# Editing a minibinder against a Paenibacillus Knr4/Smi1-like protein

The target is a Knr4/Smi1-like domain-containing protein from Paenibacillus.

Target sequence: MLIKAFKEWSDQNEGQIEILAPTGKTTVMNKFKPSASEDKIKELSEYFSTPLPPDYISFLRLCNGASLFEDPEYGGESFLYSAQDVIHYNEASDNKIVVANILDDRILIDLELWSSGNEQYLLLCESLYSVEHTGSFYSNFETWLERFIISQGSKFWYWKTKRSFEE

Starting minibinder: SDELEEEAEEFLERAEEIREEYEEELEEEEDEEEEEELEEEFEADMYDILFELADRFSKYDDPETLPLLMDVFSKIQEIIGLSR

Co-folded model of the target and the binder:
Amino acid sequence: MLIKAFKEWSDQNEGQIEILAPTGKTTVMNKFKPSASEDKIKELSEYFSTPLPPDYISFLRLCNGASLFEDPEYGGESFLYSAQDVIHYNEASDNKIVVANILDDRILIDLELWSSGNEQYLLLCESLYSVEHTGSFYSNFETWLERFIISQGSKFWYWKTKRSFEE
Amino acid sequence: SDELEEEAEEFLERAEEIREEYEEELEEEEDEEEEEELEEEFEADMYDILFELADRFSKYDDPETLPLLMDVFSKIQEIIGLSR
């Protein structure tokens, strides 16, 4: 998993990396919580009526949430939720569950898509919309996170690319 | 490894070729709307390279690989920024 290599590299500099922001080169902080315990993963998996995607569970086994690309002076605005956060911010009956908050954009797992065998289960809910108005990343959590990391924390889903995420 | 380094350098070479082509086309264009379209196409081509880079190396979970990827990624981003 690219996130594992990113965490190990980030931790070599006490969580600090340099990125190229629109305003130029800047130093940001990555904070990773310890791995989720098997008890926490079991609690999360039993909370919802549908099993969670294995790639998302693998992320929690690496770290139980993270704050990525945090401004060292003003704090973080890109959060990958812990298992506890996911339970806190979602209801057991929800079909679309929020698992990350990126500058107020919410990143969701569509449990109905996942349970139907669709590996492209990840959705976007933009900051000003309700969860009934979602777009699709056409990907799973791991692929989305890889793209988020490679883009150095950019909202790459607003880039006007020639490639379709469906490809 | 040396193979990974060669592949990463090929992404950078492709990015530089796209930049050069964009700059040649931009020199011949005076219409502001057409210049915006050229810039959008250039950015799309460059972001396509960045996504391909991620997909090519996403399966390598080795800490030694990631600094190489980030170095190439940052160089490609500087090319994008210098062309804006």
């Amino acid at each position: 998993m690219l996130i594992k290599a990113f965490k190990e590299w980030s931790d070599q500099n006490e969580g600090q990396i340099e990125i190229l922001a629109p305003t130029g080169k800047t130093t940001v902080m990555n904070k990773f919580k310890p791995s989720a315990s098997e008890d926490k993963i079991k609690e999360l998996s039993e909370y919802f009526s549908t099993p969670l995607p294995p790639d998302y569970i693998s992320f929690l086994r690496l770290c139980n949430g993270a704050s990525l690309f945090e401004d060292p002076e003003y704090g973080g605005e890109s959060f990958l939720y812990s298992a506890q956060d996911v339970i806190h911010y979602n209801e057991a009956s929800d079909n679309k569950i929020v698992v990350a908050n990126i500058l107020d954009d919410r990143i969701l797992i569509d449990l109905e898509l996942w349970s139907s065998g669709n590996e492209q289960y990840l959705l976007l809910c933009e900051s000003l919309y309700s969860v009934e108005h979602t777009g699709s990343f056409y990907s799973n959590f791991e692929t989305w996170l890889e793209r988020f990391i490679i883009s150095q924390g950019s909202k790459f889903w607003y880039w006007k690319t020639k490639r379709s995420f469906e490809e | 490894s040396d193979e990974l380094e060669e592949e990463a350098e090929e992404f950078l070479e492709r990015a530089e070729e796209i930049r050069e082509e964009y700059e040649e086309e931009l020199e011949e264009e005076e219409d502001e709307e057409e210049e915006e379209e050229l810039e959008e196409e250039f950015e799309a081509d460059m972001y396509d390279i960045l996504f391909e880079l991620a997909d090519r190396f996403s399966k390598y979970d080795d800490p030694e690989t990631l600094p190489l990827l980030m170095d190439v990624f940052s160089k490609i981003q500087e090319i994008i920024g210098l062309s804006r």

All structures and binding effects described here are predicted by computation, and none has been measured.

## Around the target's Trp159 to Arg163 loop

Step 1 is Y47R+Q77E. Predicted engagement of the target by this variant persists essentially unchanged. In the binder's helix 2, Tyr47 lies against the target's Trp159, and arginine keeps that contact while also reaching Thr161. Its long side chain can plausibly cover an indole ring much as tyrosine does. In helix 3, Gln77 rests on the target's Leu20, whereas Glu77 leaves it and only grazes Trp159. The binder's Leu69 also meets the target's Ile150. These shifts bring no net gain, and the starting sequence remains the working design.

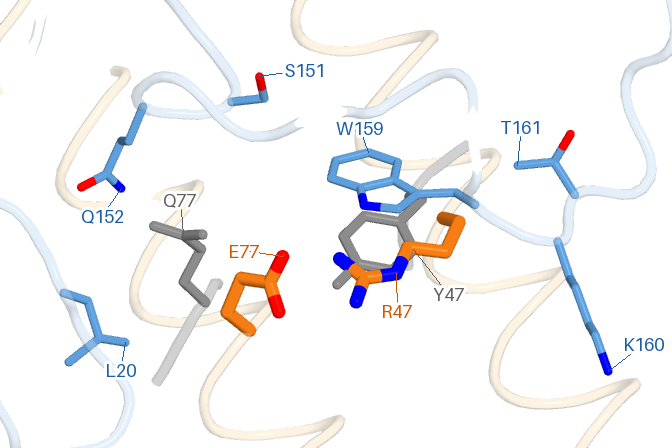
Y47R+Q77E near the target's Leu20, Gln152, Trp159 and Thr161, with old side chains in gray, new ones in orange and target residues in blue. The close-ups each come from a single predicted structure, whose polar contacts are dashed; the text follows the consensus of the predictions, so the two can differ.

Step 2 is D45S. What it does to predicted binding, relative to the working design, is essentially nothing. Asp45, in binder helix 2, forms a salt bridge with the target's Lys162, and serine replaces this with a hydrogen bond. Charge pairs exposed to water often contribute little, which may be why a neutral partner serves equally well. The edit is not kept.

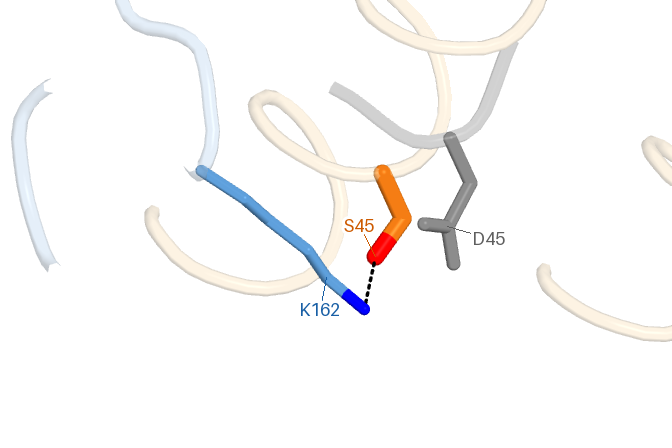
D45S beside the target's Lys162.

Step 3 gives the A44S variant, which is predicted to bind about as tightly as the working design. Ala44 of binder helix 2 only brushes the target's Lys160, Thr161 and Lys162, and serine does the same, its hydroxyl finding no clear partner. Farther along the helix, Asp55 gains a salt bridge to the target's Arg163, without evident benefit. Ala44 stays.

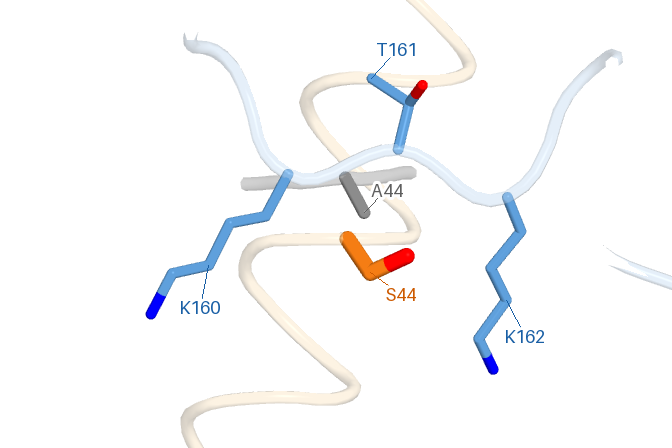
A44S with the target's Lys160, Thr161 and Lys162.

Step 4, E41Q, probably leaves the binder holding the target just as tightly, according to the prediction. Glu41 in helix 2 makes only glancing contact with the target's Lys162, and the uncharged glutamine has no lasting contact at all. Meanwhile, the binder's Asp48 picks up a hydrogen bond to the target's Thr161. The glutamate seems to have had little to lose, and the edit is set aside.

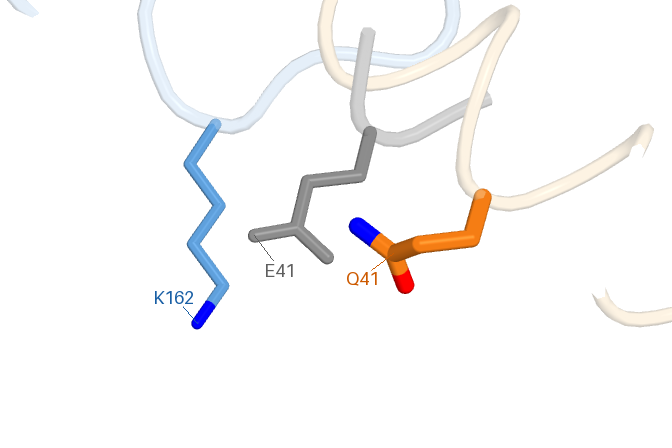
E41Q near the target's Lys162.

Step 5 is D48S, and modelled engagement of the target holds steady. Asp48 of binder helix 2 leans against the target's Lys162, while serine hydrogen-bonds to that residue's backbone. A short polar side chain can evidently fit this loop without carrying a charge, but it offers no advantage. Asp48 is retained.

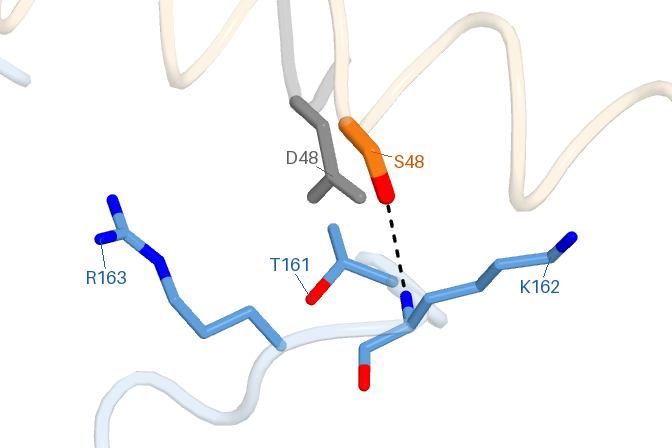
D48S beside the target's Thr161, Lys162 and Arg163.

## The target's first helix and the surface near Arg147

Step 6 is P63E, whose computed effect on binding is negligible. Pro63, at the start of binder helix 3, touches the target's Glu8. Glutamate reaches Ala5 as well, but puts its negative charge near that of Glu8, and the binder's Met70 loses contact with the target's Ile149. Added contact and repulsion may offset each other. The working design keeps its proline.

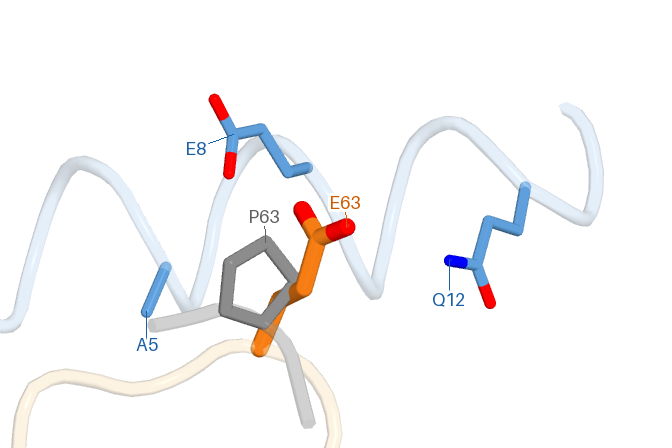
P63E with the target's Ala5, Glu8 and Gln12.

Step 7 makes the F51W+E78R variant, which is expected to bind about as well as the working design. Phe51 in binder helix 2 sits among the target's Arg147, Trp159 and Phe165. Tryptophan keeps Arg147 and Phe165 but trades Trp159 for Arg163, so the larger ring seems to shift the contact more than extend it. In helix 3, Arg78 rests on the target's Leu20 just as Glu78 does, presumably through the hydrocarbon stretch that both possess. The binder's Gln77 gains a hydrogen bond to the target's Gln152, while Met70 again parts from Ile149. Neither edit is carried forward.

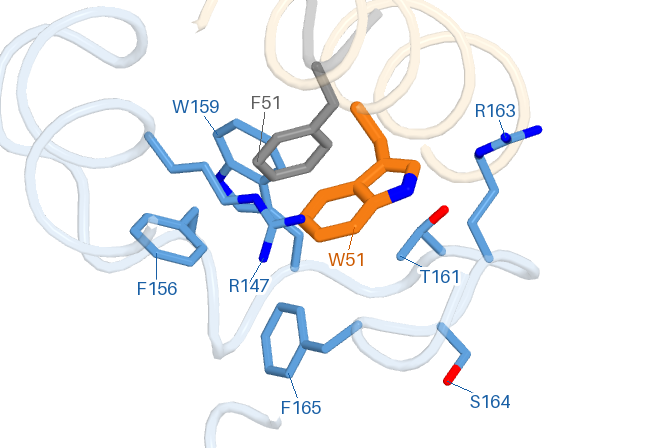
F51W among the target's Arg147, Phe156, Trp159, Arg163 and Phe165.

Step 8, D48L+D61S, most likely leaves the binder attached just as tightly in the model. Leucine at binder position 48 lies against the target's Arg163 instead of Lys162, and the neighbouring Asp45 loses its salt bridge to Lys162. In the loop between binder helices 2 and 3, Asp61 only skims the target's Met1 and Ala5, whereas serine settles against Leu2. Removing the two acids rearranges the contacts without a net reward, so both aspartates stay.

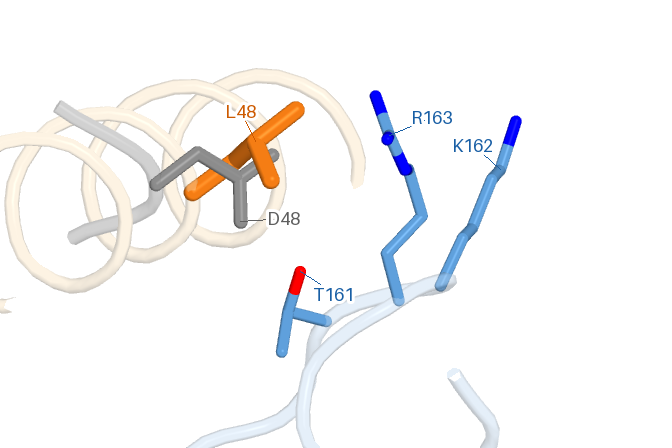
D48L beside the target's Thr161, Lys162 and Arg163.

## The rim of the interface

Step 9 is E41D+G81L. Predicted engagement of the target by this variant intensifies. In binder helix 2, Asp41 is as loosely associated with the target's Lys162 as Glu41 was. Near the end of helix 3, neither Gly81 nor Leu81 holds a consistent contact with the target. The new contacts appear elsewhere, with the binder's Ala44 meeting the target's Lys162 and Ala54 meeting Arg147.

The contacts at the edited positions do not explain the gain. Leucine favors a helix far more than glycine does and might steady helix 3, but this is an inference, and neither edit is tested alone. Both enter the working design.

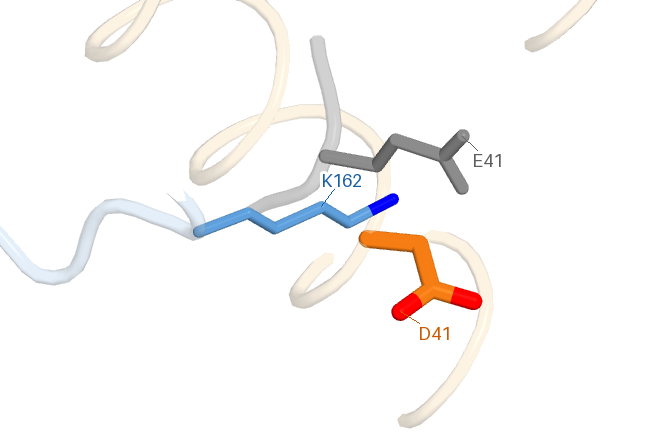
E41D near the target's Lys162.

Step 10 is A44E+D62N. What this pair does to modelled binding, relative to the new working design, is next to nothing. Ala44 in binder helix 2 now touches the target's Lys162, and glutamate extends to Lys160 too. An acid between lysines looks attractive, yet it forms no salt bridge here. In the binder's loop, Asn62 grazes the target's Ala5 just as Asp62 does. The pair is dropped.

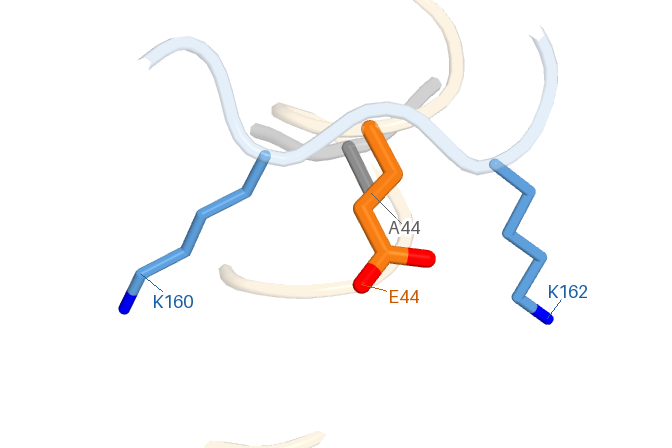
A44E with the target's Lys160 and Lys162.

Step 11 produces the P63L+P67W variant, with a predicted affinity close to that of the working design. Both positions lie early in binder helix 3. Leu63 covers the target's Ala5, Glu8 and Trp9, as Pro63 does in the working design, and Trp67 meets only Trp9, as Pro67 does. Elsewhere, the binder's Phe51 loses contact with the target's Phe156. The larger side chains reach no new partners, which suggests that their extra surface goes largely unused. Both prolines remain.

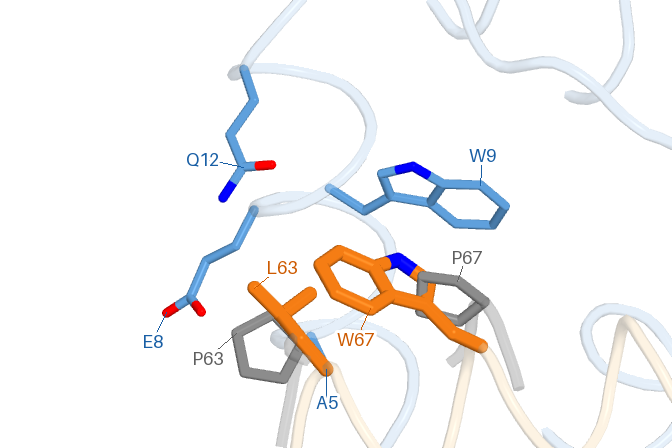
P63L+P67W facing the target's Ala5, Glu8, Trp9 and Gln12.

Step 12 tries D45S on the updated working design, and probably leaves the computed binding just as tight. The binder's salt bridge to the target's Lys162 again becomes a hydrogen bond, and this time Ala54 also slips away from the target's Arg147. The same result in two backgrounds strengthens the inference that the charge at position 45 is dispensable. With nothing gained, Asp45 stays.

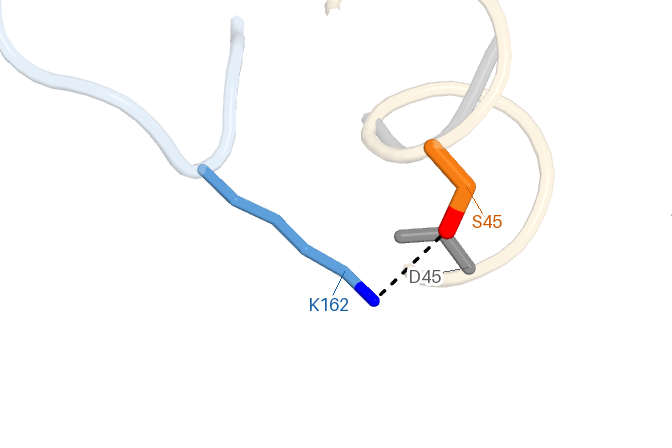
D45S next to the target's Lys162.

Step 13 is D48E, and predicted engagement of the target carries on much as before. In the working design, the binder's Asp48 nestles against the target's Thr161 and Lys162 and hydrogen-bonds to the backbone of Lys162 and Arg163. Glutamate, longer by one methylene, exchanges all this for a salt bridge with Arg163, while the binder's Asp45 loses its own to Lys162. One polar arrangement appears to replace another of similar worth, and the edit is not adopted.

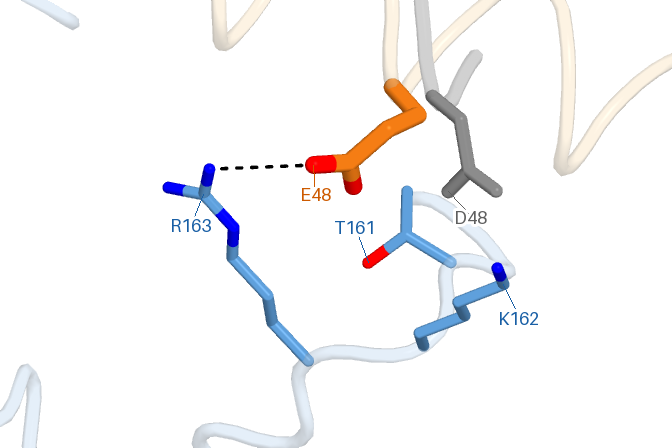
D48E with the target's Thr161, Lys162 and Arg163.

## Between the target's Trp9 and its Lys162 loop

Step 14 is A54L. What it does to predicted binding, relative to the working design, is improve it greatly. Ala54 in binder helix 2 touches the target's Arg147 and Ile150 with only a methyl group. Leucine keeps both and reaches on to Ser151, Phe156 and Trp159. The likely explanation is that alanine leaves a largely hydrophobic hollow underfilled, and the branched side chain occupies it, shielding nonpolar surface from water.

The gain comes even though the binder's Phe51 loses contact with the target's Phe156 and the binder's Arg14 comes near the similarly charged Arg163 of the target. Because this is a single edit, the credit belongs to Leu54, which joins the working design.

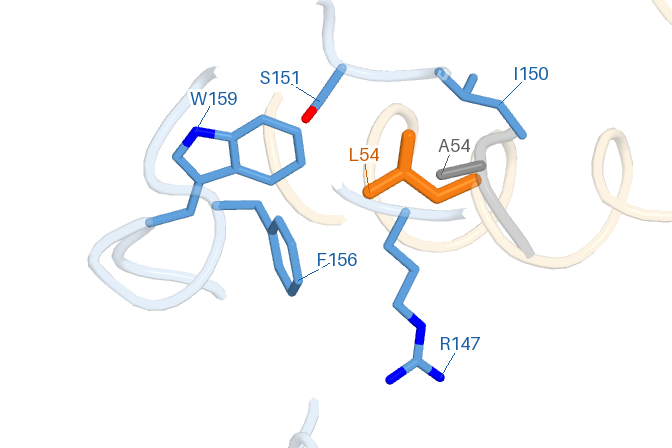
A54L among the target's Arg147, Ile150, Ser151, Phe156 and Trp159.

Step 15 gives the M70F variant, which is predicted to bind the target more tightly than the working design. Met70 in binder helix 3 lies against the target's Trp9 and Gln152, with a backbone hydrogen bond to the latter. Phenylalanine preserves these and adds the target's Phe6, Ile17, Phe69 and Ile149. A flat, rigid ring plausibly fills this aromatic and aliphatic pocket better than a slender, flexible methionine. The close approach of the binder's Arg14 to the target's Arg163 also disappears. Phe70 is carried forward.

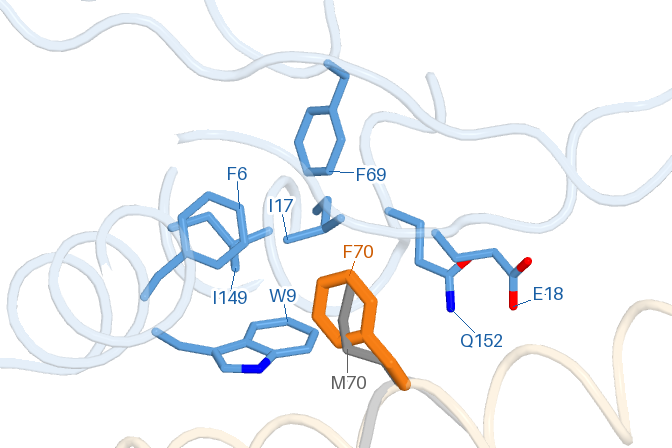
M70F among the target's Phe6, Trp9, Ile17, Phe69, Ile149 and Gln152.

Step 16, F73Y, is expected to leave the binder gripping the target about as tightly. Phe73 in helix 3 contacts the target's Ser151, Gln152 and Trp159. Tyrosine retains them and adds a hydrogen bond to the backbone of Ser151. A hydroxyl must give up water to make such a bond, so the exchange may only break even. Phe73 stays.

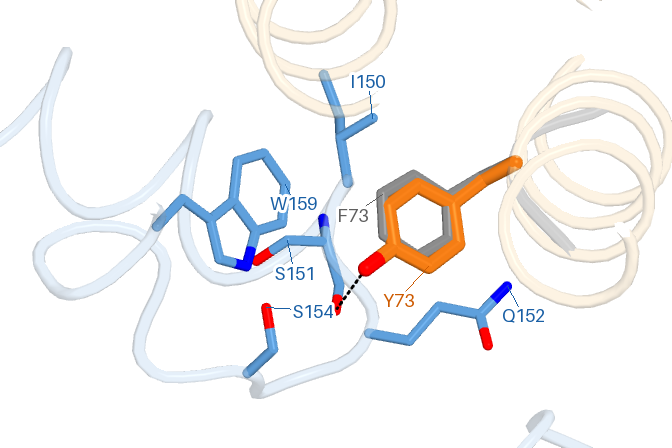
F73Y with the target's Ile150, Ser151, Gln152 and Trp159.

Step 17 returns to D48S, and modelled engagement of the target is essentially unaltered. The binder's Asp48 now lies along the target's Thr161, Lys162 and Arg163, hydrogen-bonding to the backbone of the latter two. Serine keeps only the bond to Lys162. As with the other substitutions here, the loop seems to accept different contacts at little cost. Asp48 is retained.

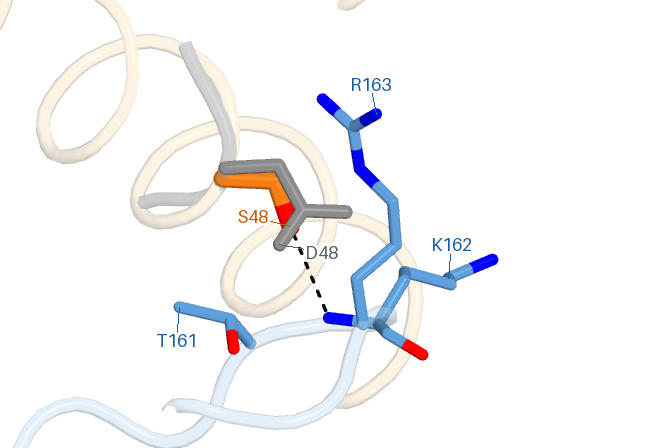
D48S next to the target's Thr161, Lys162 and Arg163.

## What the target asks of a binder

The best design overall carries E41D+A54L+M70F+G81L. It is predicted to bind far better than the starting design, and its interface is modelled with confidence.

Final sequence: SDELEEEAEEFLERAEEIREEYEEELEEEEDEEEEEELEEDFEADMYDILFELLDRFSKYDDPETLPLLFDVFSKIQEIILLSR

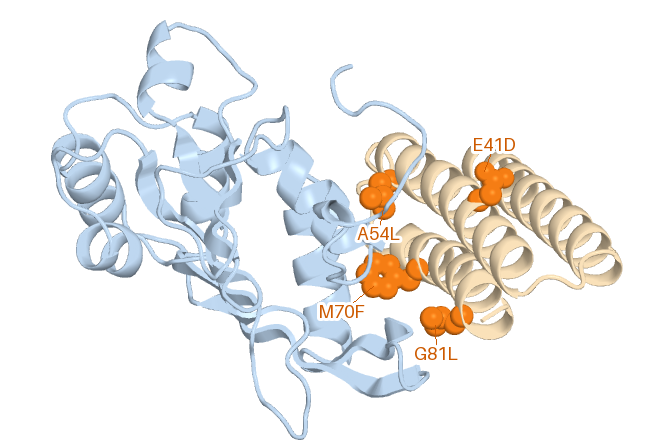
The whole final complex, with the target in pale blue, the binder in pale orange and the side chains that differ from the start as orange spheres.

Above all, the predictions favor filling two hydrophobic sites. Binder position 54 benefits from a branched aliphatic side chain, leucine, reaching the target's Ile150, Phe156 and Trp159. Position 70 benefits from an aromatic ring, phenylalanine, among the target's Phe6, Trp9, Ile17, Phe69 and Ile149. Around them, the binder's Tyr47, Leu50, Phe51 and Phe73 surround the target's Trp159, while Pro63, Leu66 and Pro67 cover Trp9. Leu50 and Leu66 are never varied, so their importance is inferred from contacts alone.

At the rim, the predictions favor Asp41 and Leu81 as a pair. In the final model, Asp41 forms a salt bridge with the target's Lys162 and Leu81 rests on Leu20, although neither contact is established when the pair is introduced. The binder's Asp45, Asp48, Glu52 and Asp55 complement the target's Lys162, Arg163 and Arg147, but positions 45 and 48 each accept serine just as well.

No step is predicted to weaken binding clearly, so what to avoid is mostly missed opportunity: leaving positions 54 and 70 underfilled, reshuffling polar contacts along the Lys162 loop, or adding bulk where it reaches no new partner. The predictions favor added size where it brings a side chain against nonpolar target surface that was previously out of reach.